# Nanobody mutations at an interface with very short patch repair endonuclease

The target is very short patch repair endonuclease from Pseudomonadota.

Target sequence: MMDNLTSEQRSLNMSRIRGRDTKPELQLRKGLHALGYRFRLHVHNLPGRPDLVFPRYSAVIQVNGCFWHGHDCHLFKMPTSRHEFWAAKIAANKERDKRTNLALSNEGWRVLTVWECSLKGVKRQPLSEVLDCCGRFLRDDAVDAAVISSL

Starting nanobody, numbered sequentially along the chain: QVQLQESGGGLVQAGGSLRLSCAASGTIRRIRRAGWYRQAPGKERELVASINIIGYTNYADSVKGRFTISRDNAKNTVYLQMNSLKPEDTAVYYCAVRALISSSGGVTKLYWGQGTQVTVSS

Modelled complex:
């Protein structure tokens, strides 16, 4: 039985997993920009390299894929095939998320996590509502951290 | 449980300089954001300059290029360097600080100083 993936196909599939090309991230970027918010991309010297960086608001927005980060929601199912591999991989990602969020907070950043399930799937919120929540978080610097997820 | 002490105000001739200081004491973990506001007699209090925890600054148009806000996190102190002062800069200057307090993780409160008079003579 042949391997299902060539080396080139495996590399392409891994690039698609990184989250850089996620539709939810693009929806947020375009929506927030249309609402007049300005942000920086590719700020590589921050812990975890957050998707959106808002220096004016001392805030970052991270857009997390629900499977990759093990989010407790309807979009996450622990795989039965190769269960030990995926359980270890997801557990490591969750531990890295904890360290990243702590490091951002220690540097003074306010952190909003937007879960994929808030923007896609049967329990998604309207995009306008998610954008409104993002805007409220940015403007209210009394709040250090928040989460947006599915209904 | 947090007190702000402003200093550095006074009387100065037009074209002169002053440096305001605002030292925060008490149960402060960090200054999340700080600013200087001013209020002239009969006018509303207006923002002059602000600086957030990562160093992003904002200035009123009337003071851009003449005033510089800065902070010393180790001393919990905020500064306003005021150069090229004009008679229209005459006001009571208030320090405002939104601070993370040490008794509540992530909770901030807004504190105001008592104000310091700046008078710029022509």
């Amino acid at each position: 039985m042949m391997d299902n993936l060539t080396s080139e196909q495996r590399s392409l599939n891994m690039s698609r997993i990184r989250g850089r090309d996620t539709k939810p991230e693009l929806q947020l970027r375009k929506g927030l920009h249309a609402l007049g918010y300005r942000f920086r991309l590719h700020v590589h010297n921050l812990p975890g390299r957050p998707d959106l960086v808002f220096p004016r608001y001392s805030a970052v927005i991270q857009v997390n894929g629900c499977f990759w980060h093990g989010h407790d929601c309807h979009l996450f199912k622990m795989p039965t095939s190769r269960h030990e591999f995926w359980a270890a991989k997801i557990a490591a990602n969750k531990e890295r998320d904890k360290r990243t969020n702590l490091a951002l907070s220690n540097e003074g950043w306010r952190v909003l996590t937007v879960w994929e399930c808030s923007l896609k799937g049967v329990k998604r919120q309207p995009l306008s509502e998610v954008l409104d929540c993002c805007g409220r978080f940015l403007r209210d610097d009394a709040v250090d951290a928040a989460v947006i997820s599915s209904l | 449980q947090v007190q702000l002490q402003e200093s550095g105000g006074g009387l100065v001739q037009a074209g002169g300089s002053l440096r305001l200081s605002c030292a925060a004491s008490g149960t402060i973990r960090r200054i999340r954001r700080a600013g200087w506001y001013r209020q002239a007699p009969g006018k509303e209090r207006e923002l002059v300059a602000s600086i957030n925890i990562i160093g992003y600054t904002n200035y009123a148009d009337s003071v851009k290029g003449r005033f510089t806000i800065s902070r010393d996190n180790a001393k919990n102190t905020v500064y306003l360097q005021m150069n090229s002062l004009k008679p229209e800069d005459t006001a009571v200057y208030y320090c405002a600080v939104r601070a993370l307090i040490s008794s509540s993780g992530g909770v901030t409160k807004l504190y105001w100083g008592q104000g310091t008079q700046v008078t710029v003579s022509s």

All structures and binding effects described here are computed, and none has been measured.

## CDR1 beside target D141 and N106

Trial 1 makes the binder mutation R33->Y, for which the computed result is weaker binding. In the starting design, this CDR1 arginine only grazes target D141, but with tyrosine the binder has no reliably modelled pose. A positive charge near the aspartate may matter more than such light contact suggests. The starting design remains the parent, the best design so far and the basis of the next trial.

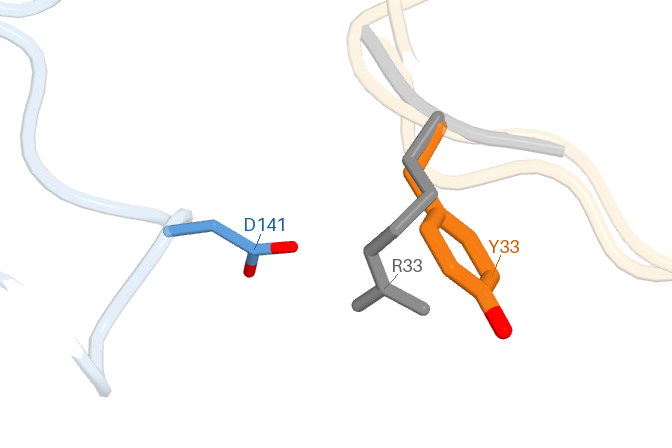
R33->Y near target D141, with the old side chain in gray, the new one in orange and the target in blue. In every panel, a dashed line is a polar contact in that particular model; only those that persist from model to model count as bonds in the text.

In trial 2, the R30->Y form of the binder is predicted to grip the target about as tightly as the parent. The CDR1 arginine brushes target N106 and E107, whereas tyrosine lies against target N106 and G108 and hydrogen-bonds to the backbone of target S105. The added contacts bring no clear benefit, and the mutation is not kept.

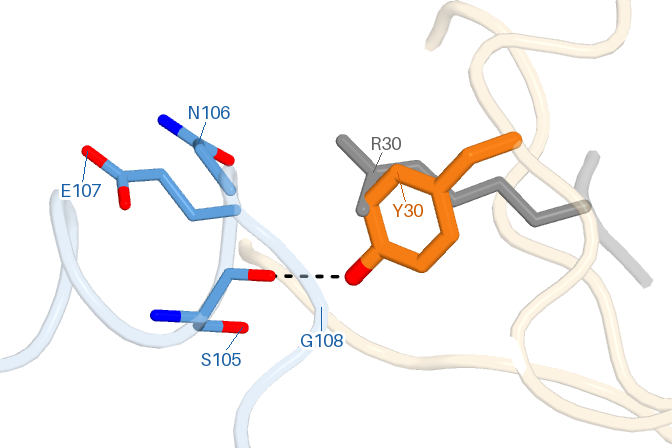
R30->Y with target S105, N106, E107 and G108.

## CDR2 and CDR3 beside target P55 and D144

Trial 3 combines Y56->L and L100->I, which greatly reduce predicted affinity. In the parent, CDR2 residue Y56 rests against target R56, and CDR3 residue L100 has no stable contact. The variant cannot be placed on the target with confidence and is discarded. Aromatic rings pair well with arginine, so losing the tyrosine is a plausible cause, although the mutations are not tested separately.

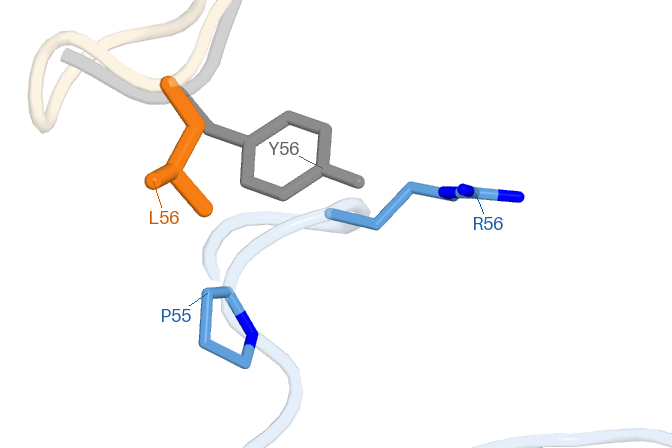
Y56->L with target P55 and R56, the variant superimposed on the parent's pose.

For I54->A with T108->S, in trial 4, predicted affinity is improved. In CDR2, I54 contacts target P55 and W109, and the smaller alanine keeps only P55, while neighboring binder I53 now settles against target S58 and W109. In CDR3, T108 has no lasting contact, but serine hydrogen-bonds to target D144 through both its backbone and its side chain.

Elsewhere, binder R32 moves its hydrogen bond from the backbone of target D141 to that of target G108, and binder R98 loses its salt bridge with target D141. The smaller side chains may let the loops seat differently, but neither mutation can be credited alone. Both are carried into the new parent.

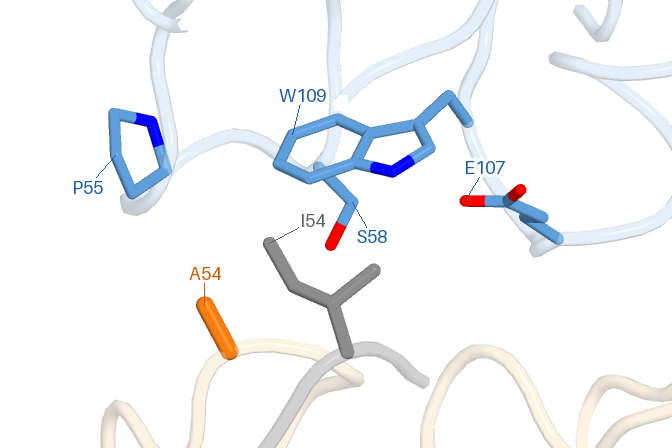
I54->A with target P55, S58, E107 and W109.

## The acidic patch and its surroundings

Trial 5 pairs R32->L with R33->F, and computed binding is far weaker. In the parent's CDR1, R32 forms a salt bridge with target D144, hydrogen-bonds to the backbone of target G108 and lies against target S58 and R110, despite the like charge of R110. Binder R33 in this parent forms a salt bridge with target D141. Hydrophobic side chains can supply none of these polar interactions, which probably explains why the variant has no dependable pose. The parent is retained.

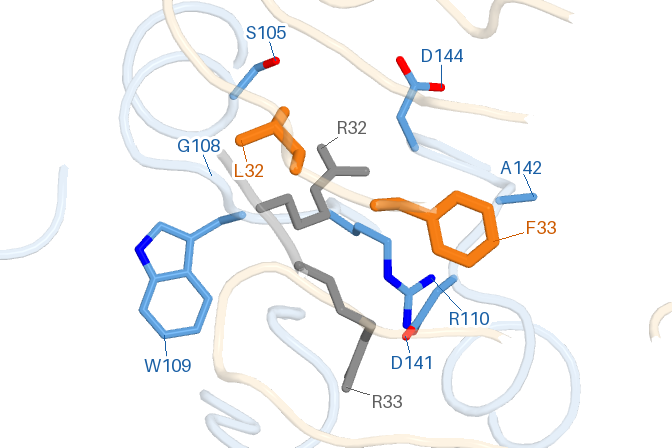
R32->L and R33->F with target residues including G108, R110, D141 and D144.

In trial 6, the binder carrying V107->D and S108->L is expected to hold the target much less tightly. Both positions lie in CDR3, where V107 skims target D144 and S108 hydrogen-bonds to it. Aspartate would bring a negative charge close to that carboxylate, and leucine removes the serine hydroxyl while adding bulk. Either could be responsible, and there is no trustworthy pose to distinguish them. Neither mutation is kept.

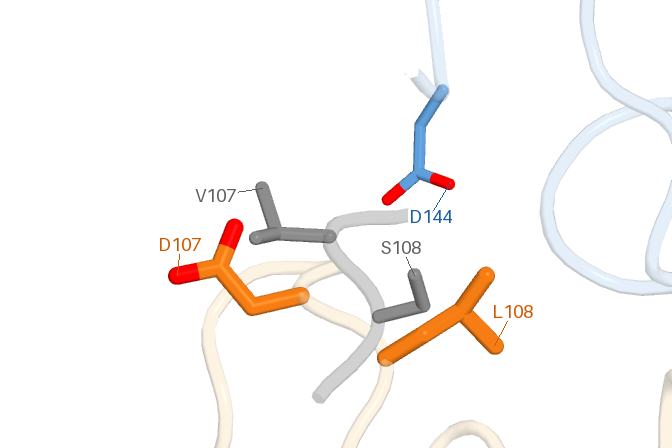
V107->D and S108->L with target D144.

The R33->K substitution of trial 7 is roughly neutral for predicted affinity. Lysine preserves the salt bridge that arginine makes with target D141. Taken with the tyrosine result, this suggests that binder position 33 depends more on positive charge than on the particular shape of arginine. The parent keeps R33.

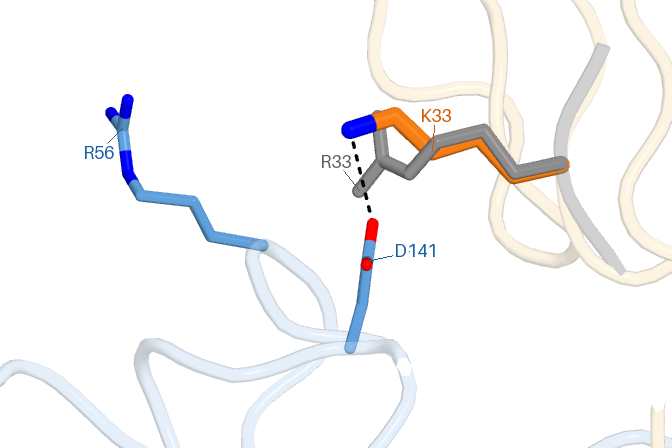
R33->K with target R56 and D141.

With R29->S and R32->L in trial 8, predicted affinity is severely compromised. In the parent, CDR1 residue R29 lies against target N106 and hydrogen-bonds to it, while binder R32 links target D144 and the target G108 backbone. The variant has no well-defined pose and is dropped. Both trials containing R32->L fare badly, which points toward that mutation, although each includes a second change.

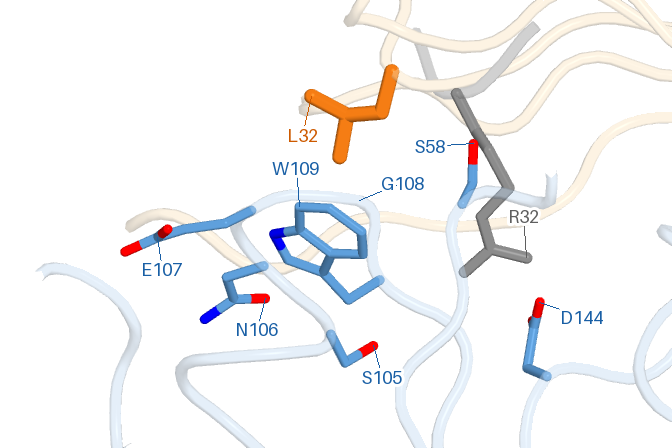
R32->L with target residues including S58, G108, W109 and D144.

Trial 9 introduces R32->K and Y56->N, and the computation gives much weaker binding. Lysine keeps the charge at binder position 32, but its compact amino group may not reach both target D144 and the target G108 backbone as arginine's broad guanidinium does. Asparagine removes the ring that rests on target P55 and R56. No reliable pose emerges, and the loss cannot be assigned to either mutation. The parent stands.

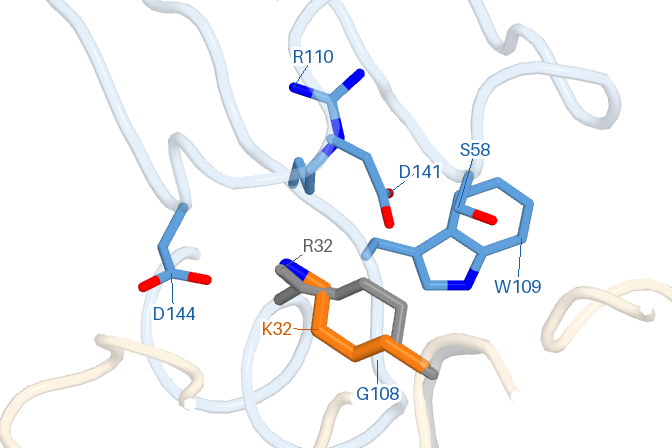
R32->K with target S58, G108, W109, R110, D141 and D144, the variant superimposed on the parent's pose.

In trial 10, the I101->L form is modelled to grip about as tightly as the parent. Neither side chain at this CDR3 position makes a persistent contact with the target, which fits the tolerance of the exchange. Binder R98 regains its salt bridge with target D141 without an evident advantage, and the mutation is not adopted.

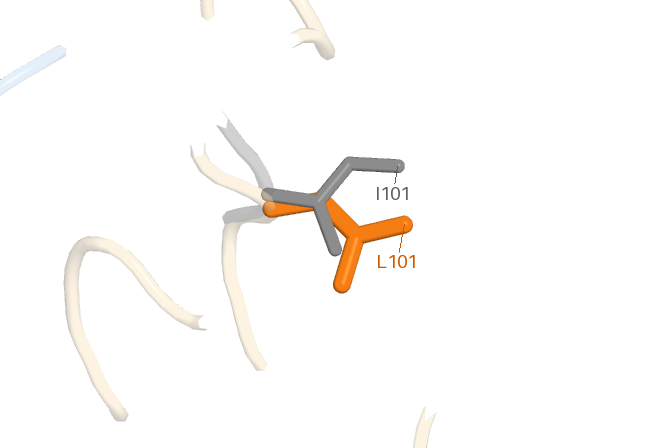
I101->L, with no target residue near enough to be drawn.

The R98->K substitution of trial 11 sharply reduces predicted affinity. This CDR3 arginine lies against target D141 and A142 in the parent, and with lysine the binder cannot be positioned reliably. Because this single mutation conserves charge, charge alone appears insufficient here, in contrast to binder position 33. The reach or flat end of arginine may be needed to meet the target or to support the loop. R98 stays.

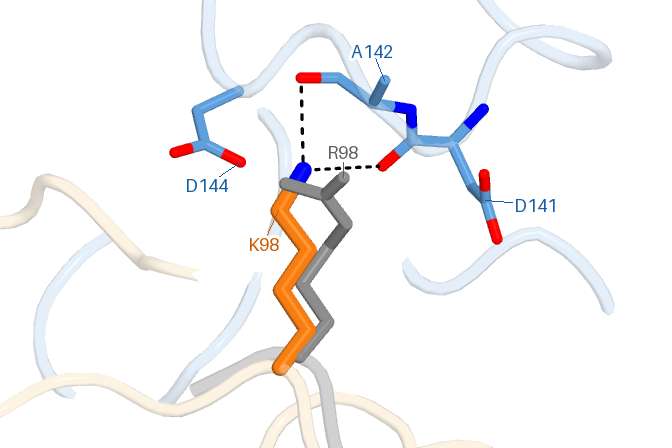
R98->K with target D141, A142 and D144.

For R33->D, in trial 12, predicted affinity is compromised. The salt bridge with target D141 gives way to a close approach of like charges. Binder R32 gains contact with target G108 but shifts its hydrogen bond back to the target D141 backbone, and binder I53 leaves target W109. Repulsion probably unsettles the neighboring contacts, consistent with a preference for arginine or lysine at this position. The mutation is discarded.

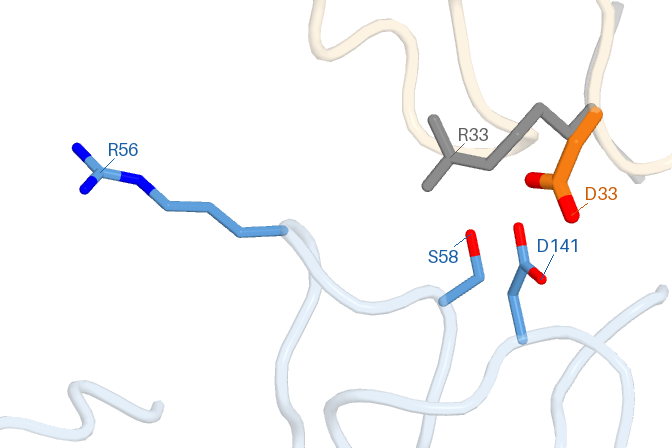
R33->D with target R56, S58 and D141.

Trial 13 joins R33->Y with V107->Y, and computed binding is far weaker. Binder Y33 loses the salt bridge with target D141 and finds no stable contact in its place. Binder Y107 rests on target A142, whereas valine only skims target D144.

The surrounding contacts also rearrange. Binder S108 loses the hydrogen bond from its backbone to target D144, and binder G106 gains a backbone-to-backbone bond with that residue. At target D141, binder R32 gains a hydrogen bond to the backbone and binder R98 a salt bridge. These gains apparently do not offset the losses. R33->Y is unfavorable in the starting design too, but its share of this larger drop is unresolved. The parent is unchanged.

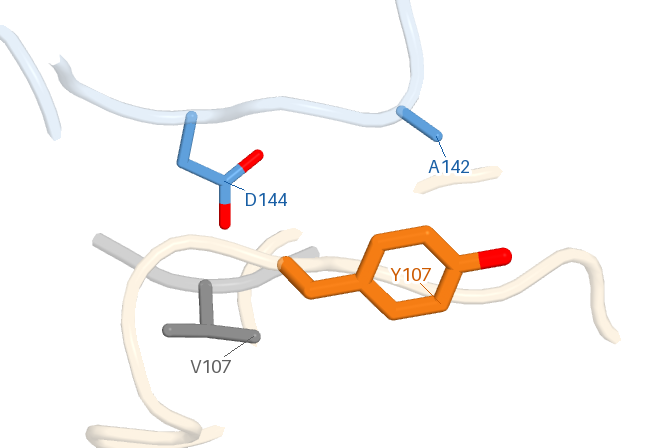
V107->Y with target A142 and D144, the parent superimposed on the variant's pose.

## Loop positions around the central arginines

In trial 14, the R29->L form is predicted to hold the target about as tightly as the parent. Leucine still lies against N106, in a target helix, but cannot make the arginine's hydrogen bond to it. That bond therefore seems dispensable, at least while the side chains stay in contact. The parent keeps R29.

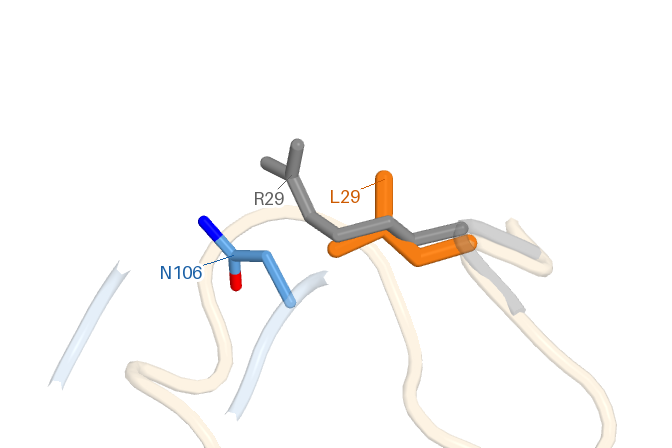
R29->L with target N106.

The V107->I and S108->R substitutions of trial 15 strongly reduce predicted affinity. The parent's light touch from V107 and hydrogen bonds from S108 all involve target D144, and the variant yields no convincing pose. Arginine might seem a natural partner for aspartate, but it may be too long for a position whose backbone already sits close to the carboxylate. A size limit would also fit the earlier leucine variant, although both trials change binder position 107 as well. Neither mutation is retained.

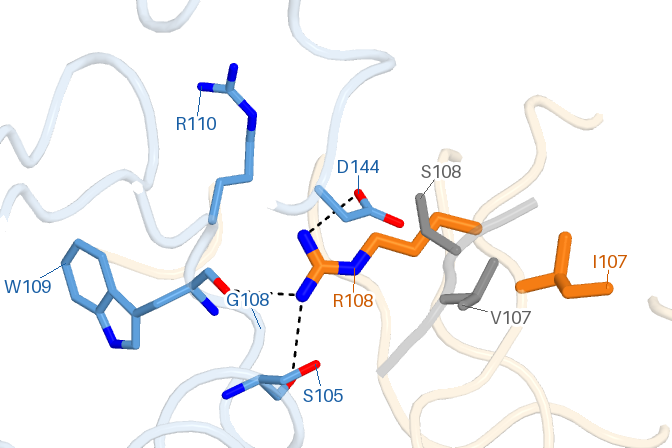
V107->I and S108->R with target S105, G108, W109, R110 and D144.

For R30->V, in trial 16, predicted affinity is improved. In this parent the CDR1 arginine lies against target E107 without forming a salt bridge. Valine keeps that contact and adds target G108, just past the end of the helix. A short, branched side chain may fit this turn more snugly than a long, flexible one. Tyrosine also reaches G108 in trial 2 with no benefit, though in a different parent, so shape may matter more than the contact itself. R30->V is carried into the new parent.

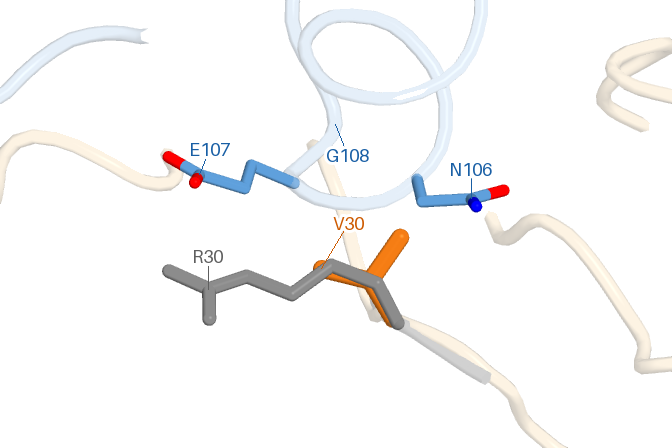
R30->V with target N106, E107 and G108.

Trial 17 makes G55->D, and the computed result is tighter binding. Neither glycine nor aspartate at this CDR2 position touches the target consistently, so the contacts do not explain the gain. An effect on loop shape or longer-range electrostatics is possible. The variant becomes the parent.

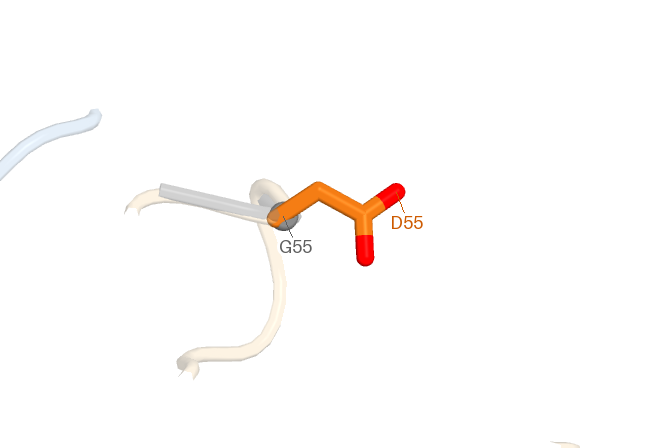
G55->D, with no target residue near enough to be drawn.

In trial 18, the L100->V form is expected to grip about as tightly as the parent. The CDR3 leucine grazes target S105 and G108, and valine touches target S105 and N106 just as lightly. Binder Y56 gains contact with target P55, to no clear effect. Position 100 appears peripheral, and the mutation is not kept.

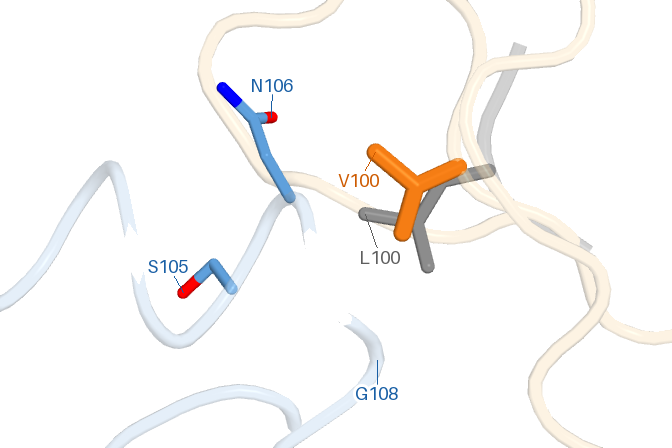
L100->V with target S105, N106 and G108.

## The whole interface

The best design is the variant from trial 17, which carries R30->V, I54->A, G55->D and T108->S. It is predicted to bind far better than the starting design, and its interface is modelled with confidence.

Final sequence: QVQLQESGGGLVQAGGSLRLSCAASGTIRVIRRAGWYRQAPGKERELVASINIADYTNYADSVKGRFTISRDNAKNTVYLQMNSLKPEDTAVYYCAVRALISSSGGVSKLYWGQGTQVTVSS

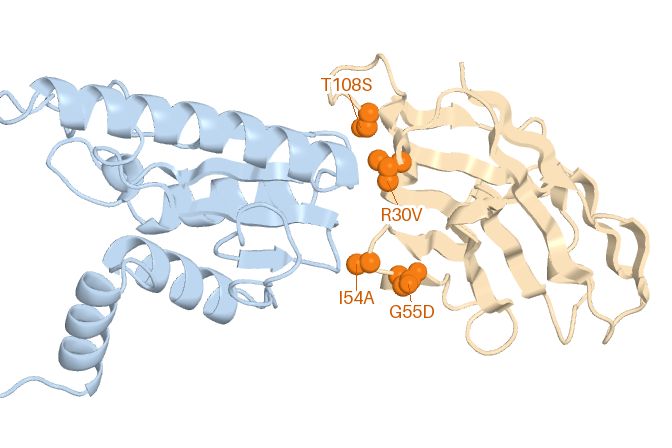
The final complex, with the target in pale blue, the binder in pale orange and the side chains that differ from the start as orange spheres.

The predictions favor a binder that meets target D141 and D144 with positive charge and closely placed hydrogen bonds. In the best design, binder R33 and R98 form salt bridges with target D141. Lysine serves about as well at position 33, but not at 98. Binder R32 links target D144 to the target G108 backbone, and binder S108 hydrogen-bonds to the same aspartate. Arginine at 32 and a small hydroxyl side chain at 108 appear preferred, although that evidence comes only from paired mutations.

Around these charges, the models favor a close fit: compact binder V30 against target E107 and G108, small A54 against target P55, hydrophobic I53 against target S58, G108 and W109, and aromatic Y56 against target R56. Binder N52, which is never mutated, hydrogen-bonds to target S58 and the backbone of target P55 and R56. Aspartate is favored over glycine at binder position 55 for reasons the contacts leave open, while positions 29, 100 and 101 tolerate the single aliphatic replacements tried.

The predictions argue against acidic or aromatic residues at binder position 33 and lysine at 98. With less certainty about the individual mutations, they also argue against replacing binder R32, removing the ring at position 56 or putting a bulky side chain at position 108.